# Minibinder variants against the transcriptional antiterminator Rof

The binder covered a surface of Rof, a transcriptional antiterminator from Gammaproteobacteria, made up of a helix, the loop after it and neighbouring strands. The helix offered a mix of hydrophobic and polar side chains, while the strands offered acidic groups and exposed backbone. The 90-residue minibinder faced this surface with its third and fourth helices.

Target sequence: MSDNPYQPIACGLHESYQYAVMSRTRLNLTWRDDAGQIHQARVLPIDVVTRNKAEYLIVRDPSGEALTVRLDRILGVINLTTGKNLE

Starting binder sequence: STRAQKAFLEAAIRFLAPDEPTPLNALIRRVGPDSEEGPELRFLQARIRGRAEEALATEDPALREKRRRTVAFQLRFLAGVIARAEAVLQ

All structures and binding outcomes here were computed rather than measured. Each step applied one or more swaps to the baseline, meaning the best binder up to that point, and was compared with it.

## The target helix and the strand beside it

Step 1 made the swap F77Y in binder helix 4, where Phe77 lay against target Tyr19, Met22 and Ser23. The binder with F77Y was predicted to match the baseline. Tyr77 kept the same neighbours, although binder Phe43 lost touch with target Met22. The added hydroxyl appeared to offer little, and the swap was not kept.

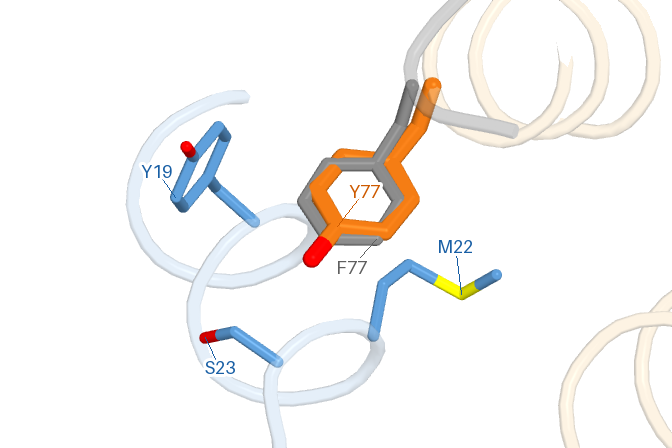
F77Y beside target Tyr19, Met22 and Ser23, with the old side chain in gray, the new one in orange and target residues in blue. The close-ups each come from a single predicted structure, whose polar contacts are dashed; only those that persist from model to model count as bonds in the text.

Step 2 was R51Y in helix 3. Binder Arg51 had formed a salt bridge with target Asp47 and a hydrogen bond to the backbone of target Val48. What R51Y produced was essentially unaltered predicted binding. Tyr51 gave up those interactions for a hydrogen bond to Asp47, which may have offset the loss. The baseline stayed as it was.

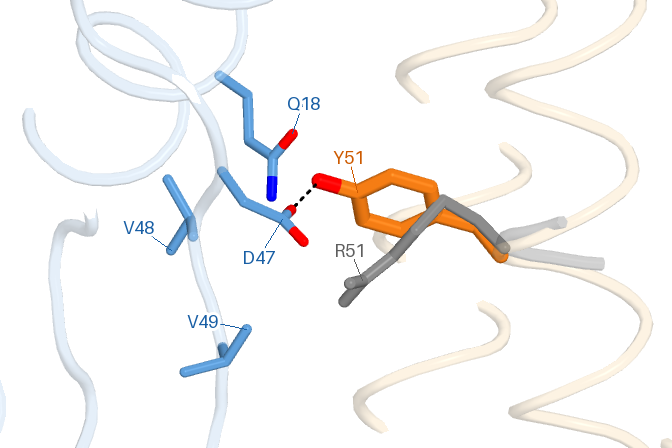
R51Y with target Gln18, Asp47, Val48 and Val49.

Step 3, R47Y, fell one turn earlier on helix 3. Binder Arg47 had touched target Val21, hydrogen-bonded to the backbone of target Ile46 and paired with the charge of target Asp47. Predicted affinity after R47Y stood far above that of the baseline, and this variant became the new baseline. Tyr47 rested against target Val21, Met22 and Asp47 and hydrogen-bonded to the aspartate. Tyrosine probably suited this boundary between helix and strand because its ring could cover hydrophobic surface while its hydroxyl served the acid.

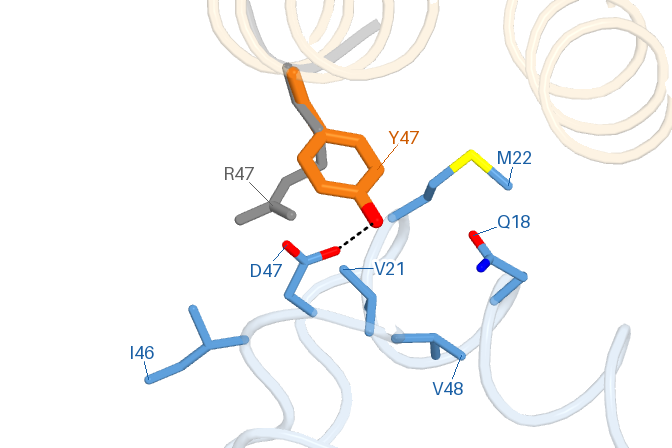
R47Y among target Gln18, Val21, Met22, Ile46, Asp47 and Val48.

In step 4, L44V shortened binder Leu44, a helix 3 residue in contact with target Met22. Under L44V, computed affinity for the target held steady. Val44 only grazed the methionine, but binder Ile48 came into contact with it and may have compensated. Leu44 was retained.

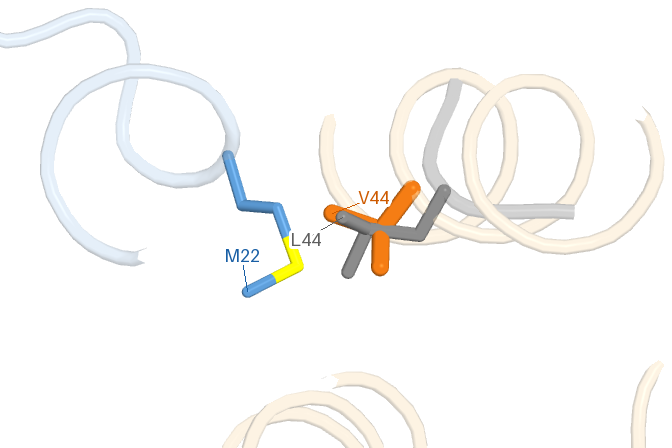
L44V next to target Met22.

## Along binder helices 4 and 3

Step 5 was K66Y in helix 4, where binder Lys66 had leaned on target Glu55 and formed a salt bridge with it. The binder bearing K66Y was predicted to stick to the target worse than the baseline. Tyr66 hydrogen-bonded to target His14 and Glu55, but these neutral bonds may not have repaid the cost of fitting a hydroxyl group between them. The swap was dropped.

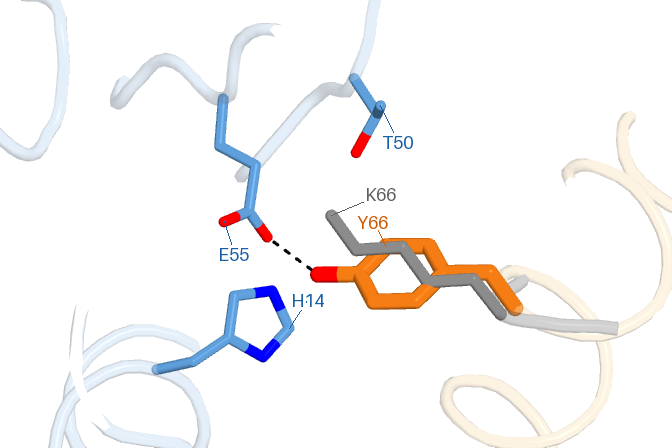
K66Y with target His14, Thr50 and Glu55.

Step 6, F73N, put a small amide in place of binder Phe73, whose ring had reached from helix 4 to target Glu15, Gln18 and Met22. The prediction flagged F73N for a large affinity loss. Asn73 had no lasting contact with the target, and a new contact between binder Lys66 and target Cys11 did not make up for it. Asparagine was probably too short and polar to cover this face of the target helix, so Phe73 stayed.

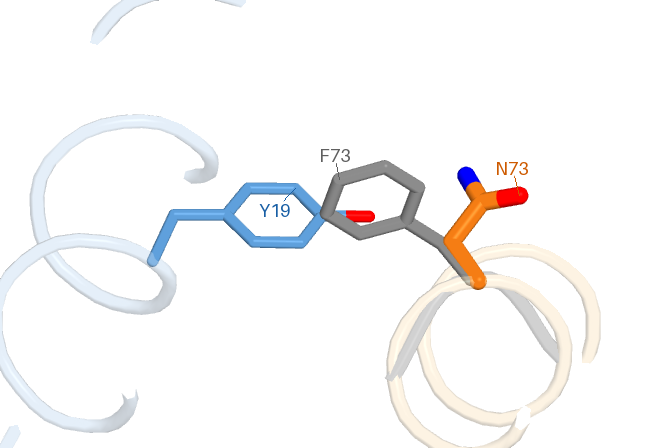
F73N near target Tyr19, with the old binder laid onto the new pose.

Step 7 combined two swaps, Y47T/R67M. Binder Tyr47 had spanned target Val21, Met22 and Asp47, while Arg67 in binder helix 4 had hydrogen-bonded to the backbone of target Thr50. The binder with Y47T/R67M was predicted to underperform the baseline by a wide margin and was set aside. It could not be placed reliably on the target, so its new contacts were unknown. Losing the tyrosine ring was a plausible cause in light of step 3, but the effects of the two swaps could not be separated.

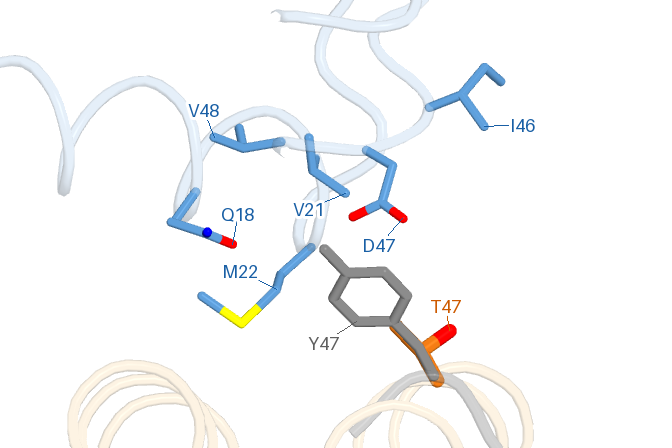
Y47T with target Gln18, Val21, Met22, Ile46, Asp47 and Val48.

Step 8 was R51K/F77Y. In this baseline, binder Arg51 had a salt bridge to target Asp47, and binder Phe77 still covered target Tyr19, Met22 and Ser23. The pair produced tighter predicted binding, and both swaps were carried forward. Lys51 kept the salt bridge and added a hydrogen bond to the backbone of target Val48, while Tyr77 kept the phenylalanine's contacts. Lysine may have fitted the strand better alongside binder Tyr47. However, F77Y had been tried alone only in the starting design, so the gain could not be assigned to either swap.

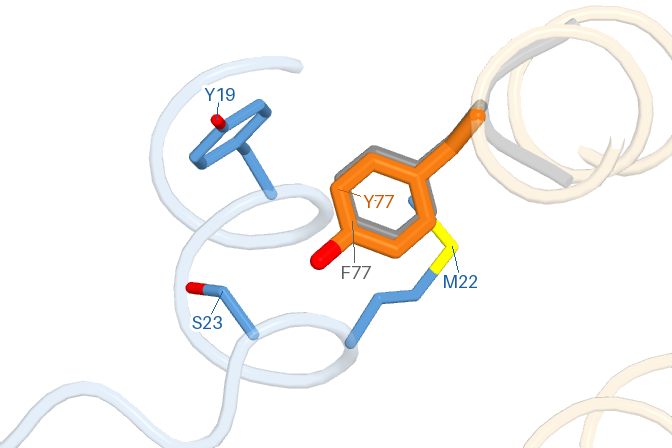
F77Y, one of the paired swaps, with target Tyr19, Met22 and Ser23.

In step 9, F73W enlarged the binder ring that sat against target Glu15, Gln18 and Met22. Modelled affinity after F73W stood below that of the baseline, and the swap was not kept. Trp73 touched target Gln18, Tyr19 and Met22 but no longer Glu15. Elsewhere, binder Ile48 reached target Met22 and binder Leu63 left target Thr50. These changes suggested that the larger ring had nudged the binder out of its preferred seating.

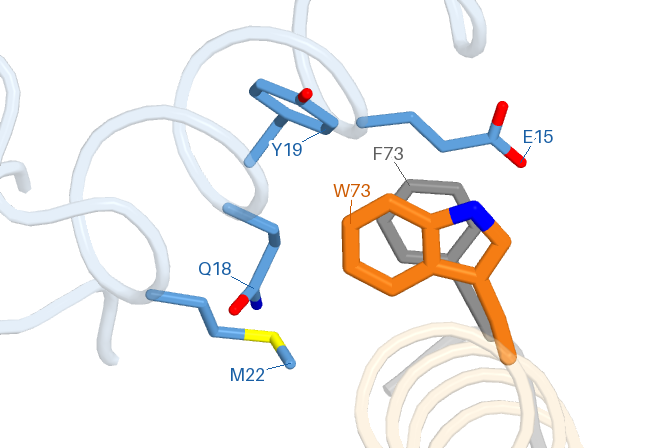
F73W among target Glu15, Gln18, Tyr19 and Met22.

## The rim of the site and binder helix 3

Step 10, L63E, placed an acid on helix 4 where binder Leu63 had rested on target Thr50. Under L63E, predicted affinity stayed about the same. Glu63 made only glancing contact with the threonine, which suggested that this hydrophobic contact had contributed little. The baseline kept Leu63.

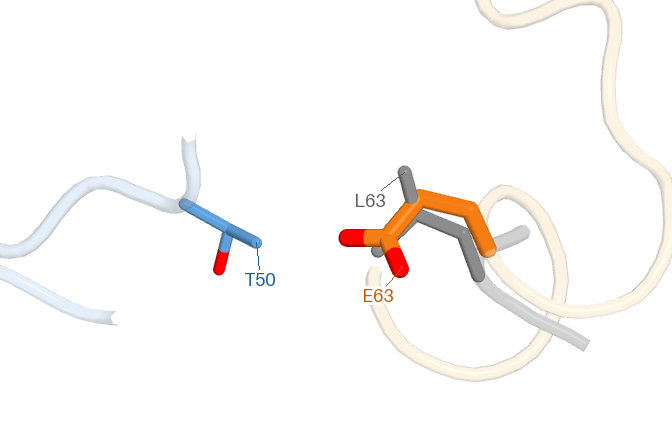
L63E next to target Thr50.

Step 11 was P39E in helix 3, where binder Pro39 had made no consistent contact with the target. The binder bearing P39E was expected to hold the target better than the baseline, and it became the new baseline. Glu39 formed a salt bridge with Arg24 in the target loop. The charge pair probably extended the interface, although replacing proline may also have helped the helix.

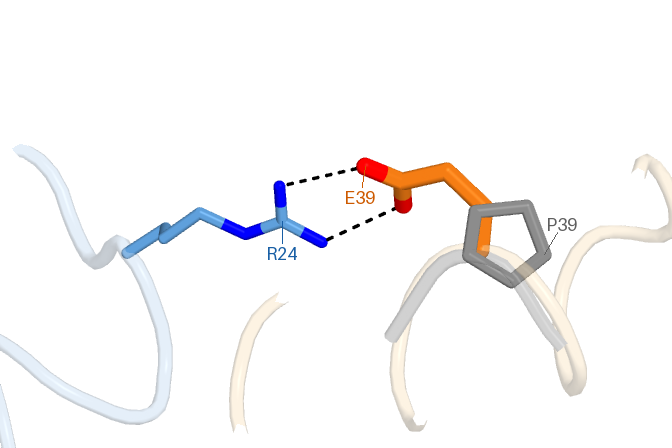
P39E next to target Arg24.

Step 12 changed two helix 3 positions with L44F/K51R. Binder Leu44 had touched target Met22, and binder Lys51 had engaged target Asp47 and the Val48 backbone. The pair was flagged for a large loss of predicted affinity and was discarded. No dependable model of the complex emerged, so contacts could not explain the result. Phenylalanine might have crowded the methionine, and arginine might have undone some of the gain in step 8, but neither swap was tested alone.

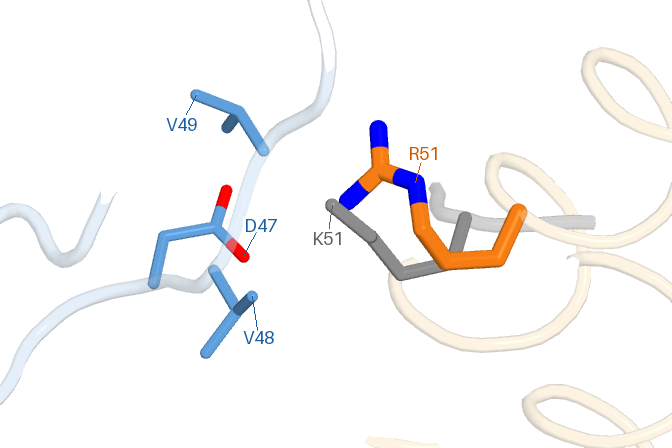
K51R with target Asp47, Val48 and Val49.

Step 13 was E39D/R67E. Binder Glu39 had paired with target Arg24, and binder Arg67 had bonded to the backbone of target Thr50. The binder with E39D/R67E roughly matched the baseline in predicted affinity, and neither swap was adopted. Asp39 preserved the salt bridge, Glu67 had no persistent target contact, and binder Glu54 came close to the like charge of target Asp47. Unless opposing effects cancelled, either acid could serve at position 39 and the Arg67 hydrogen bond was dispensable.

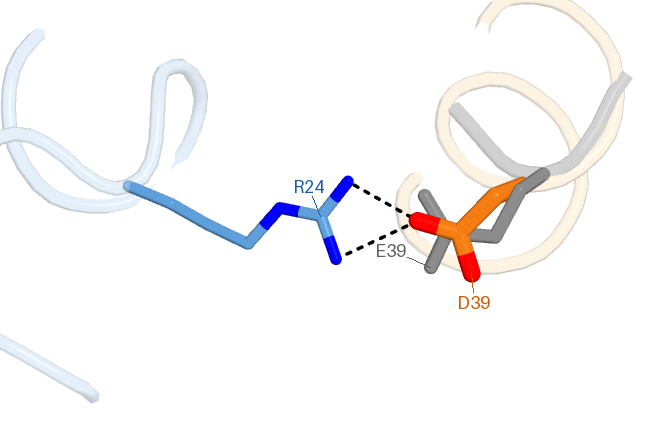
E39D next to target Arg24.

In step 14, F43R replaced binder Phe43, which had lain across target Met22 and Arg24. What F43R produced was little change in computed binding. Arg43 hydrogen-bonded to the Met22 backbone and stayed against Arg24 despite their shared positive charge, while binder Glu39 lost its salt bridge. The new bond may have balanced the poorer electrostatics. Phe43 remained in the baseline.

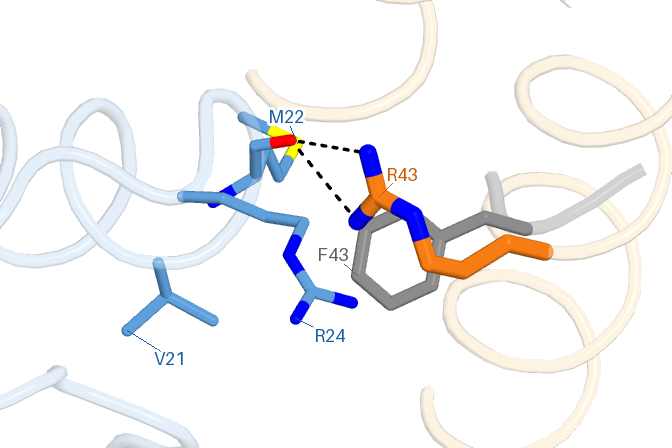
F43R with target Val21, Met22 and Arg24.

## Binder helix 4 against the target helix

Step 15 was K66F/T70N. Binder Lys66 had paired with target Glu55, and binder Thr70 had touched target Gln18. Predicted affinity after K66F/T70N stood level with that of the baseline, which was left unchanged. Phe66 lay against target His14, and Asn70 both touched and hydrogen-bonded to Gln18. Together, these contacts may have made up for the lost salt bridge in a way that Tyr66 alone had not.

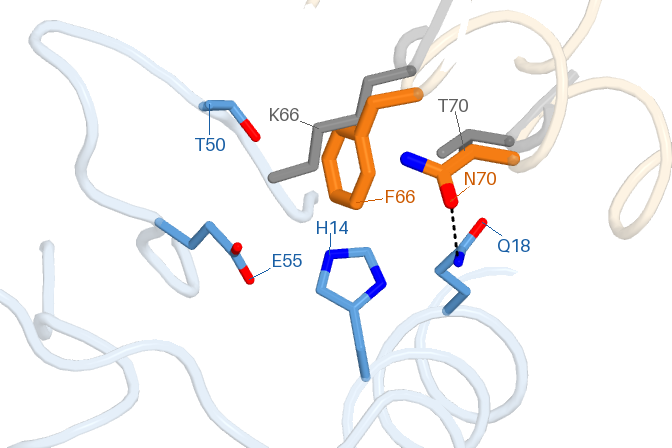
K66F/T70N with target His14, Gln18, Thr50 and Glu55.

Step 16, Y77W, enlarged binder Tyr77, which had covered target Tyr19, Met22 and Ser23. Under Y77W, modelled affinity for the target went down, and the swap was dropped. Trp77 still met Tyr19 and Met22 but lost Ser23. As at position 73, a single ring seemed to fit the target helix better than the bulkier indole.

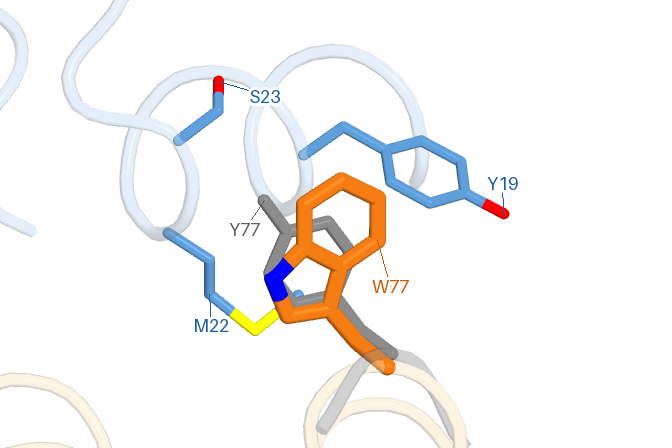
Y77W with target Tyr19, Met22 and Ser23.

Step 17 was Q74Y. Binder Gln74 had hydrogen-bonded to target Gln18 and touched target Met22. The binder bearing Q74Y was predicted to stick about as well as the baseline. Tyr74 contacted both residues without the hydrogen bond, and binder Tyr47 lost its contact with Met22. The extra ring apparently traded one set of interactions for another, and it was not kept.

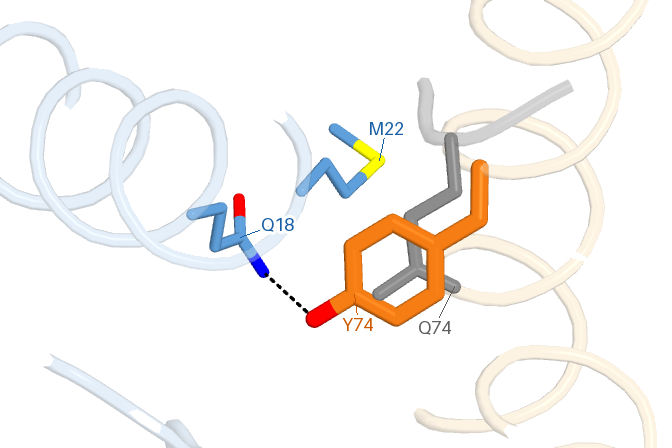
Q74Y with target Gln18 and Met22.

## The whole interface

The best design overall was the baseline set in step 11, which carried P39E/R47Y/R51K/F77Y. It was predicted to bind far better than the starting design, and its interface was modelled with confidence.

Final binder sequence: STRAQKAFLEAAIRFLAPDEPTPLNALIRRVGPDSEEGEELRFLQAYIRGKAEEALATEDPALREKRRRTVAFQLRYLAGVIARAEAVLQ

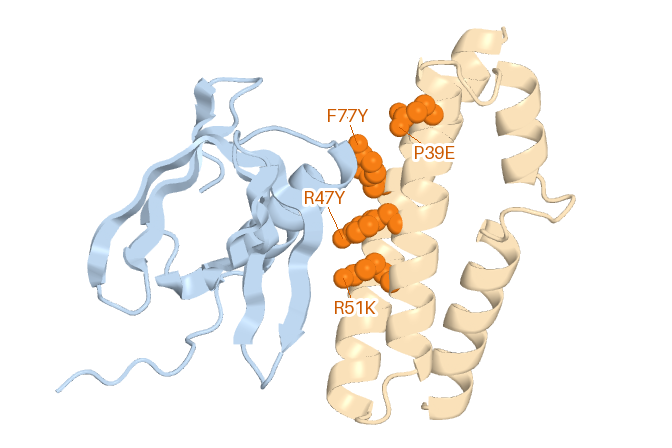
The final complex, with the target in pale blue, the binder in pale orange and the side chains that differ from the start as orange spheres.

The predictions favored a hydrophobic cover over target Met22, supplied by binder Phe43, Leu44, Tyr47, Phe73 and Tyr77, with Gln74 alongside. The clearest preferences were at binder position 47, for a tyrosine that joined this cover to target Asp47, and at position 73, for phenylalanine. Position 77 accepted either phenylalanine or tyrosine. Around this core, the predictions favored complementary charges: an acid at binder position 39 facing target Arg24, and lysine at 51, introduced together with Tyr77, facing target Asp47 and the Val48 backbone.

Binder positions 43, 44, 63 and 74 each tolerated a single swap without predicted gain, and positions 66, 67 and 70 tolerated changes within pairs. The predictions disfavored tryptophan at 73 or 77 and tyrosine at 66. They weighed most heavily against a small polar residue such as asparagine at 73, and against the pairs Y47T/R67M and L44F/K51R.